Interviewer: This site on a Lachnospiraceae cupin mixes charged loops, hydrophobic side chains and an exposed strand edge, and a minibinder has to accommodate them all.

The target is: MKKYSWDGKKGFGVFEESGQWRIAHHVYEETVNGMAAAGTWGIHRDSDEVFVLIRGSAALAVKGAEEDGRMSVFQLEKKQIYMVEAGEPHILILKEDTEVLVIENRNMDNSVKFAAQPEEKEKIETFMKGDIVA

The starting binder is: SNKDIRKVLYELIPLIRELTKSLSREETAEIIVKRVLEKAKEYGFSKAEIRELKALGYYLIDRMLKLGPDNVDVTVDYDEKTGEMILPVTPK

This is the structural model for those sequences.
């Protein structure tokens, strides 16, 4: 049995690699995973990617053929598990004081990046502002 | 593979450009999705690669409809250092 704890390091990190998969995390860092970094869609070809909100507030934006290529933005909720499928464009956005658990393949190199459209970035920004303001 | 995906994207770009001159988003998307599925059978693309191509197809359709099909440059770059594929879509 192994136990892992968040150690306060910001940004993306890896707790452990186990066979073909890894336990990773995001901790808020504006230039890495905050709104300032939310300008690029990512696709991973070789892995699904699981997100679990541990603490704070985060959103997940996705695009998919099932949505006719349209963007959806979701607030990560407690006790919910979110899986981005291989081939699915996504952006994860954290607010201050936020920690997110990540489960994924140990190798995530086979990927695609493309710029979010100005309209998409504005939609994400508006969503994040509404979530802050109760 | 990257090479096969890039080859299919370069075939799709001129097709999307031509279709968006006269067709709606939905009409263009129907044709492009069918073409993606045909190419998937030809190249043996995975489920993930098919999902990627559909998503990039919609992205290209939306950019060309927004900016005008003749006002958009599209390239498919490959970063050999990171292994990432990068799809710049720039106004002319």
């Amino acid at each position: 049995m192994k136990k892992y704890s968040w150690d306060g390091k910001k940004g993306f990190g890896v707790f452990e690699e186990s066979g073909q998969w890894r336990i990773a995390h995001h901790v808020y860092e504006e230039t890495v995973n905050g709104m300032a970094a939310a300008g690029t869609w990512g696709i991973h070809r070789d892995s699904d990617e699981v997100f679990v909100l541990i603490r704070g507030s985060a959103a997940l934006a996705v695009k998919g053929a099932e949505e006719d290529g349209r963007m959806s933005v979701f607030q990560l909720e407690k006790k919910q598990i979110y899986m981005v499928e291989a081939g699915e464009p996504h952006i994860l956005i954290l607010k201050e004081d936020t920690e997110v658990l990540v489960i994924e393949n140990r190798n995530m190199d086979n990927s695609v990046k493309f710029a979010a459209q100005p309209e998409e970035k504005e939609k994400i920004e508006t969503f994040m502002k509404g979530d802050i303001v109760a | 593979s990257n090479k096969d995906i890039r080859k299919v994207l370069y075939e799709l770009i001129p097709l999307i450009r031509e279709l968006t001159k006269s067709l709606s988003r939905e009409e263009t998307a129907e044709i492009i999705v069918k073409r993606v599925l045909e190419k998937a059978k030809e190249y043996g693309f995975s489920k993930a690669e098919i999902r990627e191509l559909k998503a990039l197809g919609y992205y290209l359709i939306d950019r060309m409809l927004k900016l005008g099909p003749d006002n958009v440059d599209v390239t498919v770059d490959y970063d050999e250092k990171t292994g990432e594929m990068i799809l710049p879509v720039t106004p002319k």

Designer: The structures and effects on binding are all computed, and remain untested by experiment.

Interviewer: The binder's Y58, on helix 3, rests against target D68 and G69. Does Y58→R enhance predicted binding?

Designer: No, it reduces it. Arginine keeps those contacts and hydrogen-bonds to the target's A65 backbone, but binder R25 and Y59 lose their bonds to target backbone. The flat ring may fit this loop better.

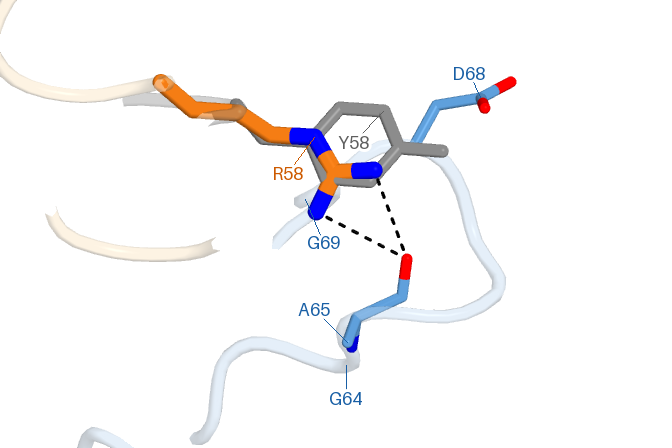
Y58→R by target A65, D68 and G69, with the old side chain gray, the new one orange and the target blue. These views use one predicted model apiece and draw its polar contacts as dashes; only those that persist from model to model count as bonds in the text.

Interviewer: Binder R25, on helix 2, hydrogen-bonds to the target's D68 backbone and lies against its R70, despite their like charges. Is R25→W a predicted upgrade?

Designer: No, a large downgrade. Tryptophan only leans on D68. The lost hydrogen bond probably outweighs any relief from repulsion.

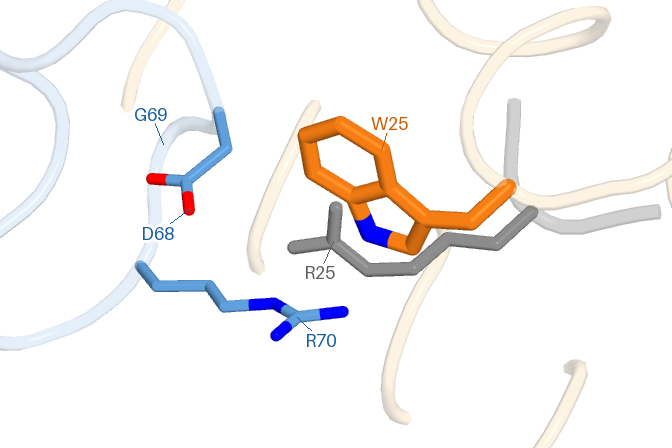
R25→W near target D68, G69 and R70.

Interviewer: Say we make Y59→S, K66→F and T82→I. Y59 touches target F114, A115 and Q117, K66 pairs with target E119, and T82 grazes target D109. Gain, loss or no real change in modeled binding?

Designer: No real change. Serine makes little contact, phenylalanine rests on E119, and isoleucine drifts clear. Binder R63 gains a hydrogen bond to Q117, which may offset some losses. We keep none of these.

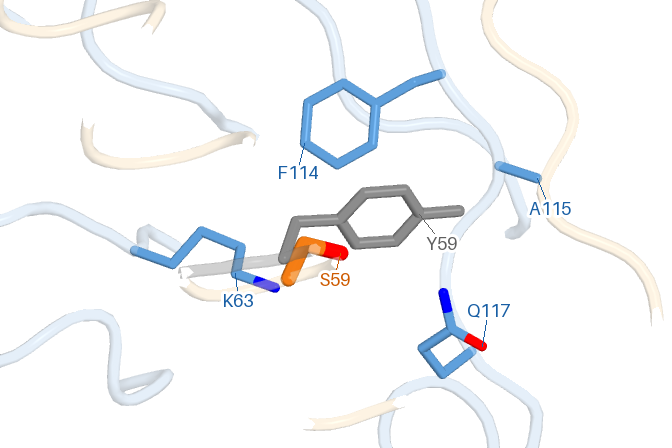
Y59→S near target F114, A115 and Q117.

Interviewer: Now I5→D, D62→I and M85→Y. I5 and D62 brush target R45 and Q117, respectively. M85 pairs its backbone with target S111 and K113 and touches V112. Is the prediction a gain, loss or wash?

Designer: A large loss. D5 forms a salt bridge with R45, I62 meets Q117, and Y85 adds contact with R45. But the pose shifts, and binder N2 and R51 lose hydrogen bonds. No single mutation can be blamed.

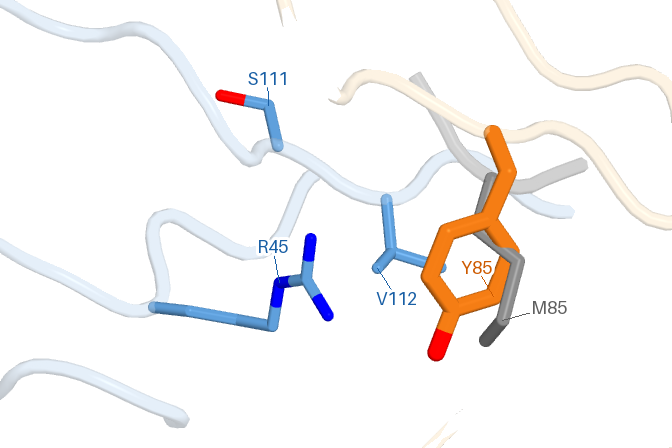
M85→Y beside target R45, S111 and V112.

Interviewer: Take N2→E, Y58→N and Y59→W. N2 hydrogen-bonds to target R45, and the tyrosines cover the target's D68 loop and F114 region. Is this mutant expected to enhance or reduce affinity?

Designer: Reduce it. E2 pairs with R45, N58 bonds to the target's E66 backbone, and W59 adds contact with target K63. Binder R25 loses its bond to D68, as it does with Y58→R, so the ring at 58 may help position it.

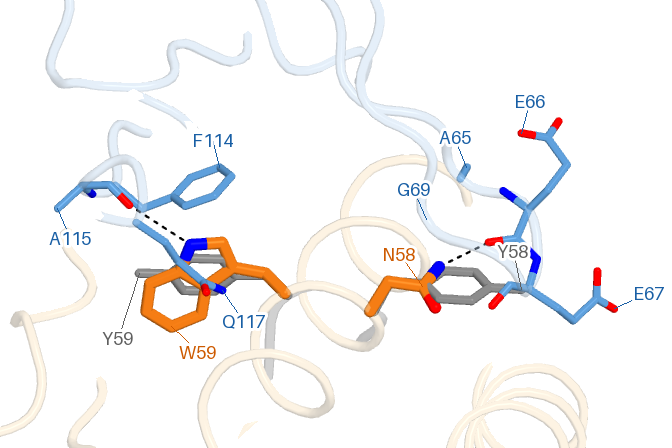
Y59→W and Y58→N near target E66, G69, F114 and Q117.

Interviewer: Binder T28, on helix 2, has no steady target contact. With T28→A, does predicted binding drop?

Designer: No, it climbs, making this the best design so far. Alanine makes no steady contact either, but binder N2 reaches target N110, and E52 and L56 meet target V112, while contacts with target I43 and A115 fade. Alanine favors helices, so it may act indirectly.

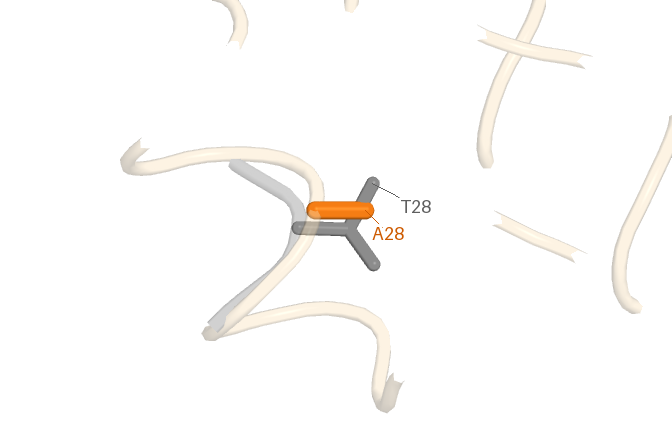
T28→A, with no target residue close enough to draw.

Interviewer: With A28 in place, binder N2 hydrogen-bonds to target R45 and N110. Does N2→D improve modeled binding?

Designer: No, it weakens it. Aspartate forms a salt bridge with R45 but loses N110. A neutral amide, able to donate and accept hydrogen bonds, may suit this spot better.

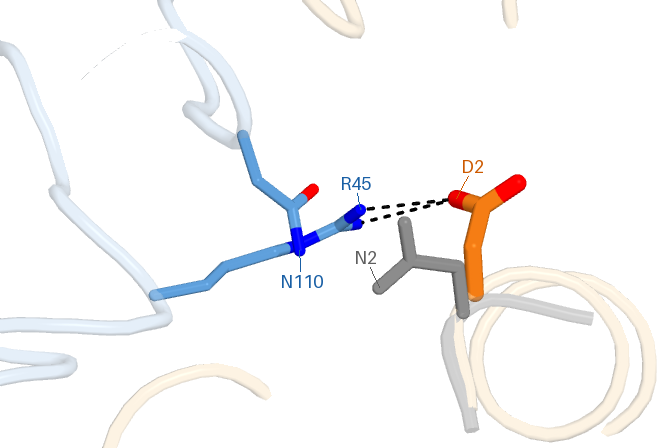
N2→D beside target R45 and N110.

Interviewer: Consider R25→A, V36→I and E84→V. R25 holds the target's D68 backbone, V36 has no steady contact, and E84 pairs with target K113. A predicted upgrade?

Designer: No, a steep downgrade. A25 and I36 make no steady contact, and V84 lies along target S111 to K113 without a salt bridge. Binder L87 also loses its backbone bond to K113. Losing several polar anchors together probably explains it.

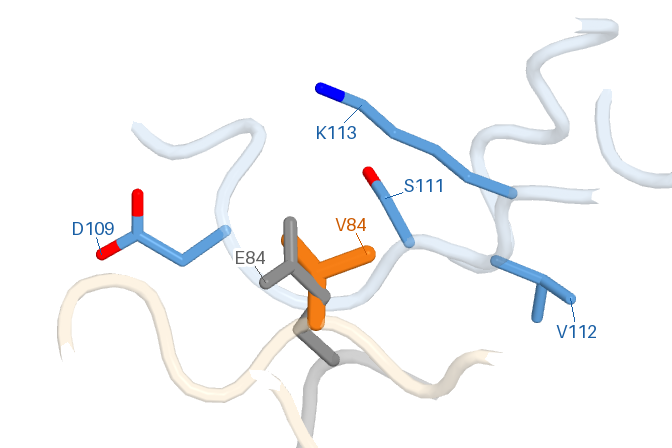
E84→V near target S111, V112 and K113.

Interviewer: Suppose we combine R25→E, L56→M and Y59→Q. R25 bonds to target D68, L56 touches target V112 and F114, and Y59 touches F114. Gain, loss or no change in the model?

Designer: A large loss, with a shifted pose. E25 finds no steady partner, even with the target's positive R70 in that loop. M56 keeps only F114, and Q59 bonds to target K63. Losing R25 is a plausible cause, though not isolated here.

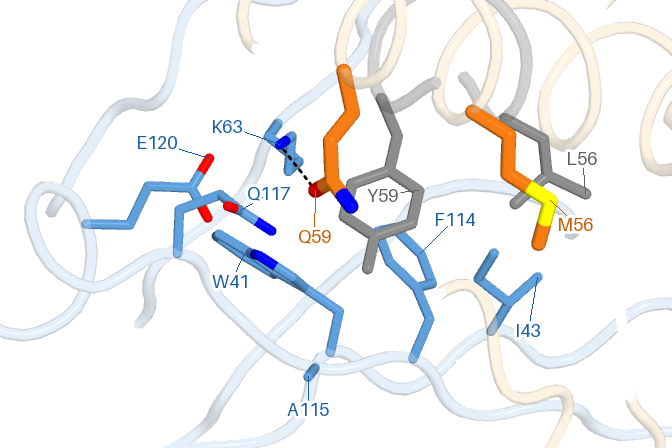
Y59→Q and L56→M near target K63, F114 and Q117.

Interviewer: Binder G83, on strand 2, hydrogen-bonds to target R45 through its backbone. Is G83→K a predicted gain, loss or wash?

Designer: A wash, so glycine stays. Lysine gives up that bond and rests against target D109 without forming a salt bridge. The exchange seems roughly even.

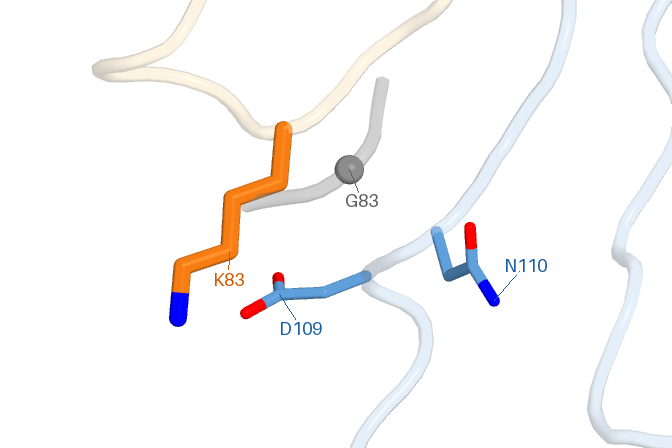
G83→K near target D109 and N110.

Interviewer: Next, L56→I, E84→R and I86→Y. L56 touches target V112 and F114, E84 pairs with target K113, and I86 skims K113. Expected to enhance or reduce affinity?

Designer: Enhance it, so all three join A28 in the best design so far. R84 forms a salt bridge with target D109, Y86 lies against K113, and I56 only grazes V112. The strand probably gains by engaging both D109 and K113, but the mutations share the credit.

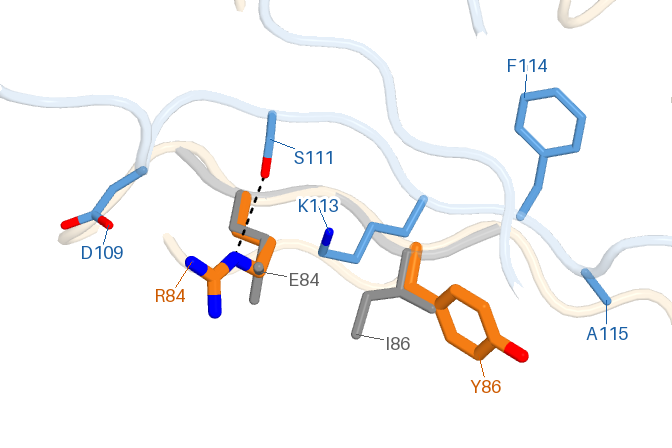
E84→R and I86→Y near target D109 and K113.

Interviewer: Binder D77, on strand 1, has no steady target contact. Does modeled binding drop with D77→P?

Designer: Yes, sharply. Proline has no steady contact either, and binder R25 and E52 slip off target R70 and V112. Lacking a backbone NH, proline may distort the binder's own sheet.

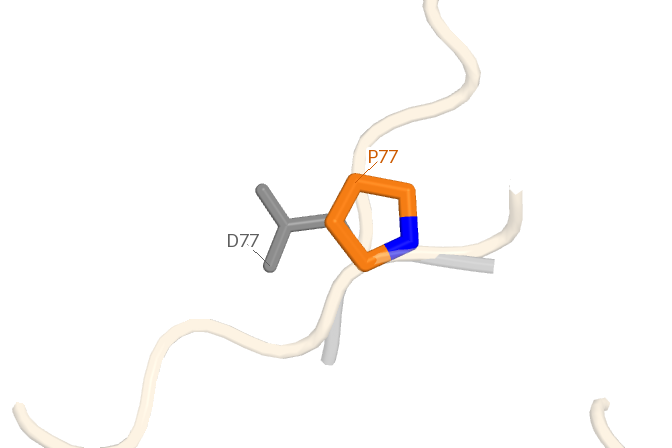
D77→P, with no target residue near enough to show.

Interviewer: Try R25→E, R51→P and E52→L. R25 holds target D68, while R51 and E52, on helix 3, form salt bridges with target E85 and R45, respectively. Is predicted binding enhanced?

Designer: No, it is greatly reduced, and the model cannot place the binder reliably. Removing those anchors while putting proline in a helix could explain it.

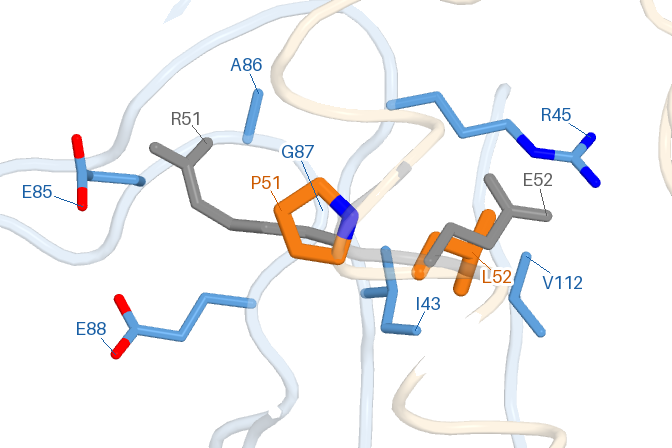
E52→L and R51→P, overlaid on the earlier pose, near target R45 and E85.

Interviewer: What about R25→K, T82→D and R84→V? R25 bonds to target D68, T82 grazes target D109 and N110, and R84 pairs with D109. A predicted upgrade?

Designer: No, a large downgrade. K25 scarcely reaches D68, D82 brushes the like-charged D109, and V84 touches target S111 and K113 without a salt bridge. Positive charge alone seems not to reproduce arginine's hold at 25, though the causes are entangled.

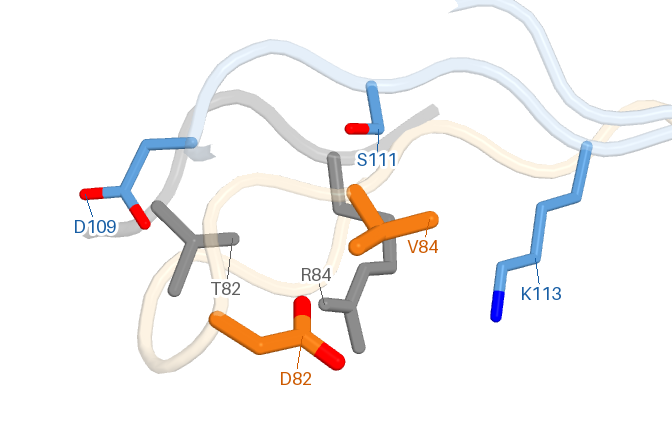
R84→V and T82→D near target D109, S111 and K113.

Interviewer: Say we introduce I5→T, A55→K and R84→K. I5 brushes target R45, A55 sits against target P89, and R84 pairs with target D109. What does the model predict for binding?

Designer: A large loss, with no trustworthy pose to inspect. Lysine may be too bulky for the space against P89, but that is only an inference.

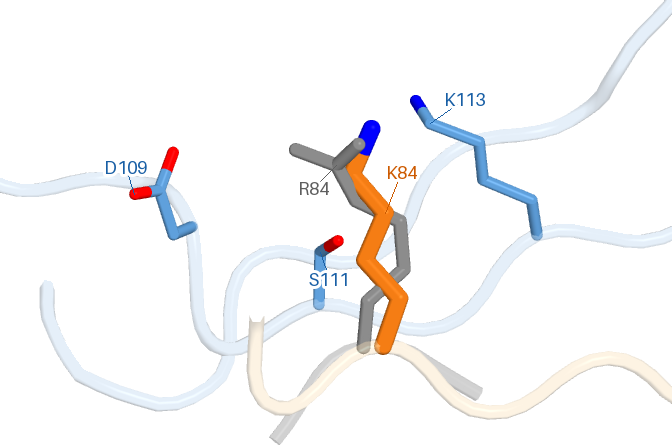
R84→K, overlaid on the earlier pose, near target D109 and K113.

Interviewer: Back to N2→D, now in the design carrying R84 and Y86. N2 still bonds to target R45 and N110. Predicted gain, loss or wash?

Designer: A loss. This time aspartate keeps N110 while pairing with R45, but binder G83 loses its bond to R45. So losing N110 cannot be the whole explanation. Perhaps the salt bridge does not repay the cost of stripping water from the charge.

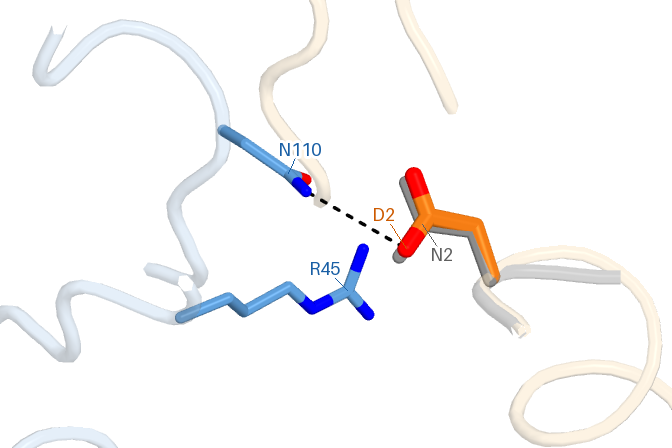
N2→D between target R45 and N110.

Interviewer: Binder R63, on helix 3, lies against target Q117 and hydrogen-bonds to it. Is R63→L expected to enhance or reduce affinity?

Designer: Reduce it, by a lot. Leucine hardly reaches Q117. That amide probably needs a long, polar partner.

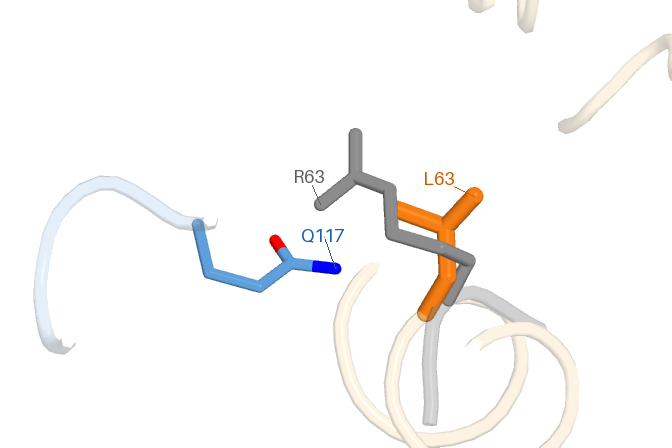
R63→L near target Q117.

Interviewer: Binder Y59 rests on target F114. Does predicted binding drop with Y59→F?

Designer: No, it holds steady, and we keep tyrosine. Phenylalanine makes the same contact, suggesting the hydroxyl adds little.

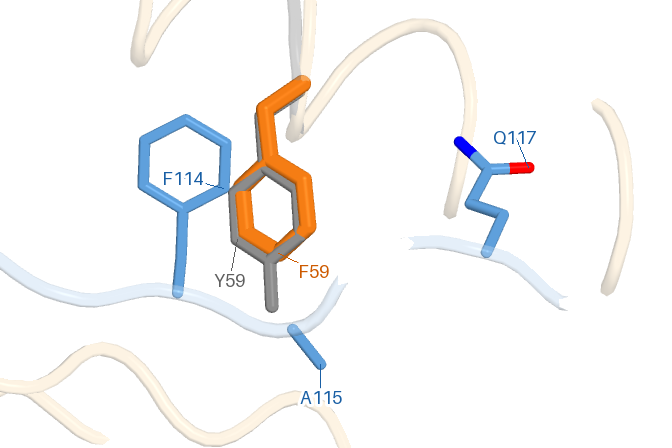
Y59→F near target F114, A115 and Q117.

Interviewer: Binder Y86 lies against target K113. Does Y86→R enhance modeled binding?

Designer: No, it reduces it greatly. Arginine makes only glancing contact with K113. A ring can cover lysine's hydrocarbon stem, whereas another positive charge probably repels it.

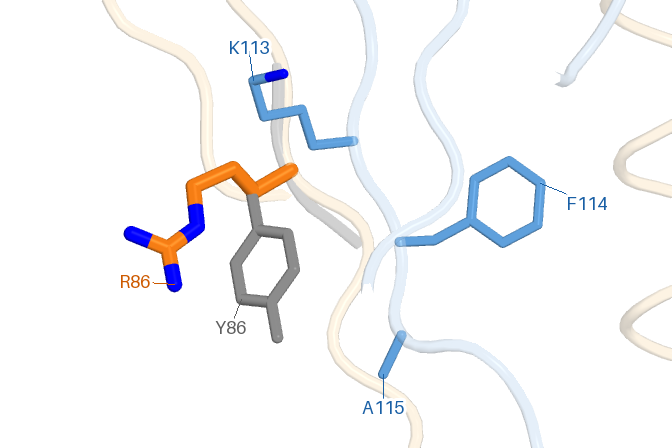
Y86→R near target K113, F114 and A115.

Interviewer: Which design comes out best overall?

Designer: The one carrying T28→A, L56→I, E84→R and I86→Y. It is predicted to bind far better than the start, with a confidently modeled interface.

Its sequence is: SNKDIRKVLYELIPLIRELTKSLSREEAAEIIVKRVLEKAKEYGFSKAEIRELKAIGYYLIDRMLKLGPDNVDVTVDYDEKTGRMYLPVTPK

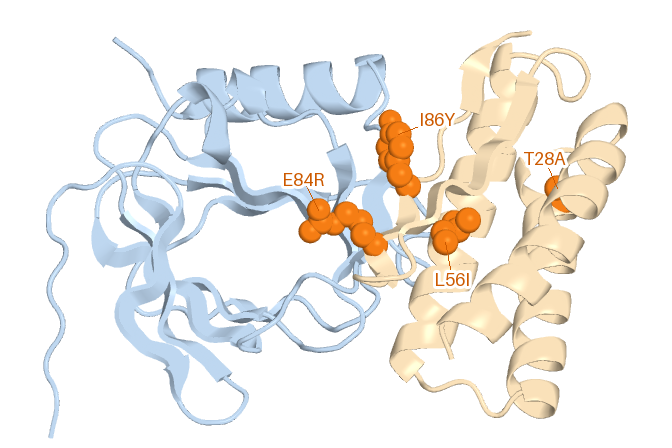
The final complex, with the target pale blue, the binder pale orange and changed side chains as orange spheres.

Interviewer: So what does this target want from a binder?

Designer: The predictions favor a strand that pairs with the target's S111 to K113 through the backbone of binder M85 and L87, with arginine at 84 facing target D109 and an aromatic ring at 86 over K113. They also favor arginine at 25 for the target's D68 backbone, arginine at 63 for its Q117, and neutral asparagine at 2 for its R45 and N110.

Along helix 3, they favor tyrosine at 58 against the D68 loop. Less directly, they support keeping R51 and E52 for their salt bridges and a small residue at 55. Positions 59 and 83 look more tolerant, and alanine at 28 seems to help from outside the interface.

They disfavor an acid at 2, a positive charge at 86, leucine at 63 and proline in strand 1. A new salt bridge is not enough to expect a gain, especially when it displaces an existing hydrogen bond.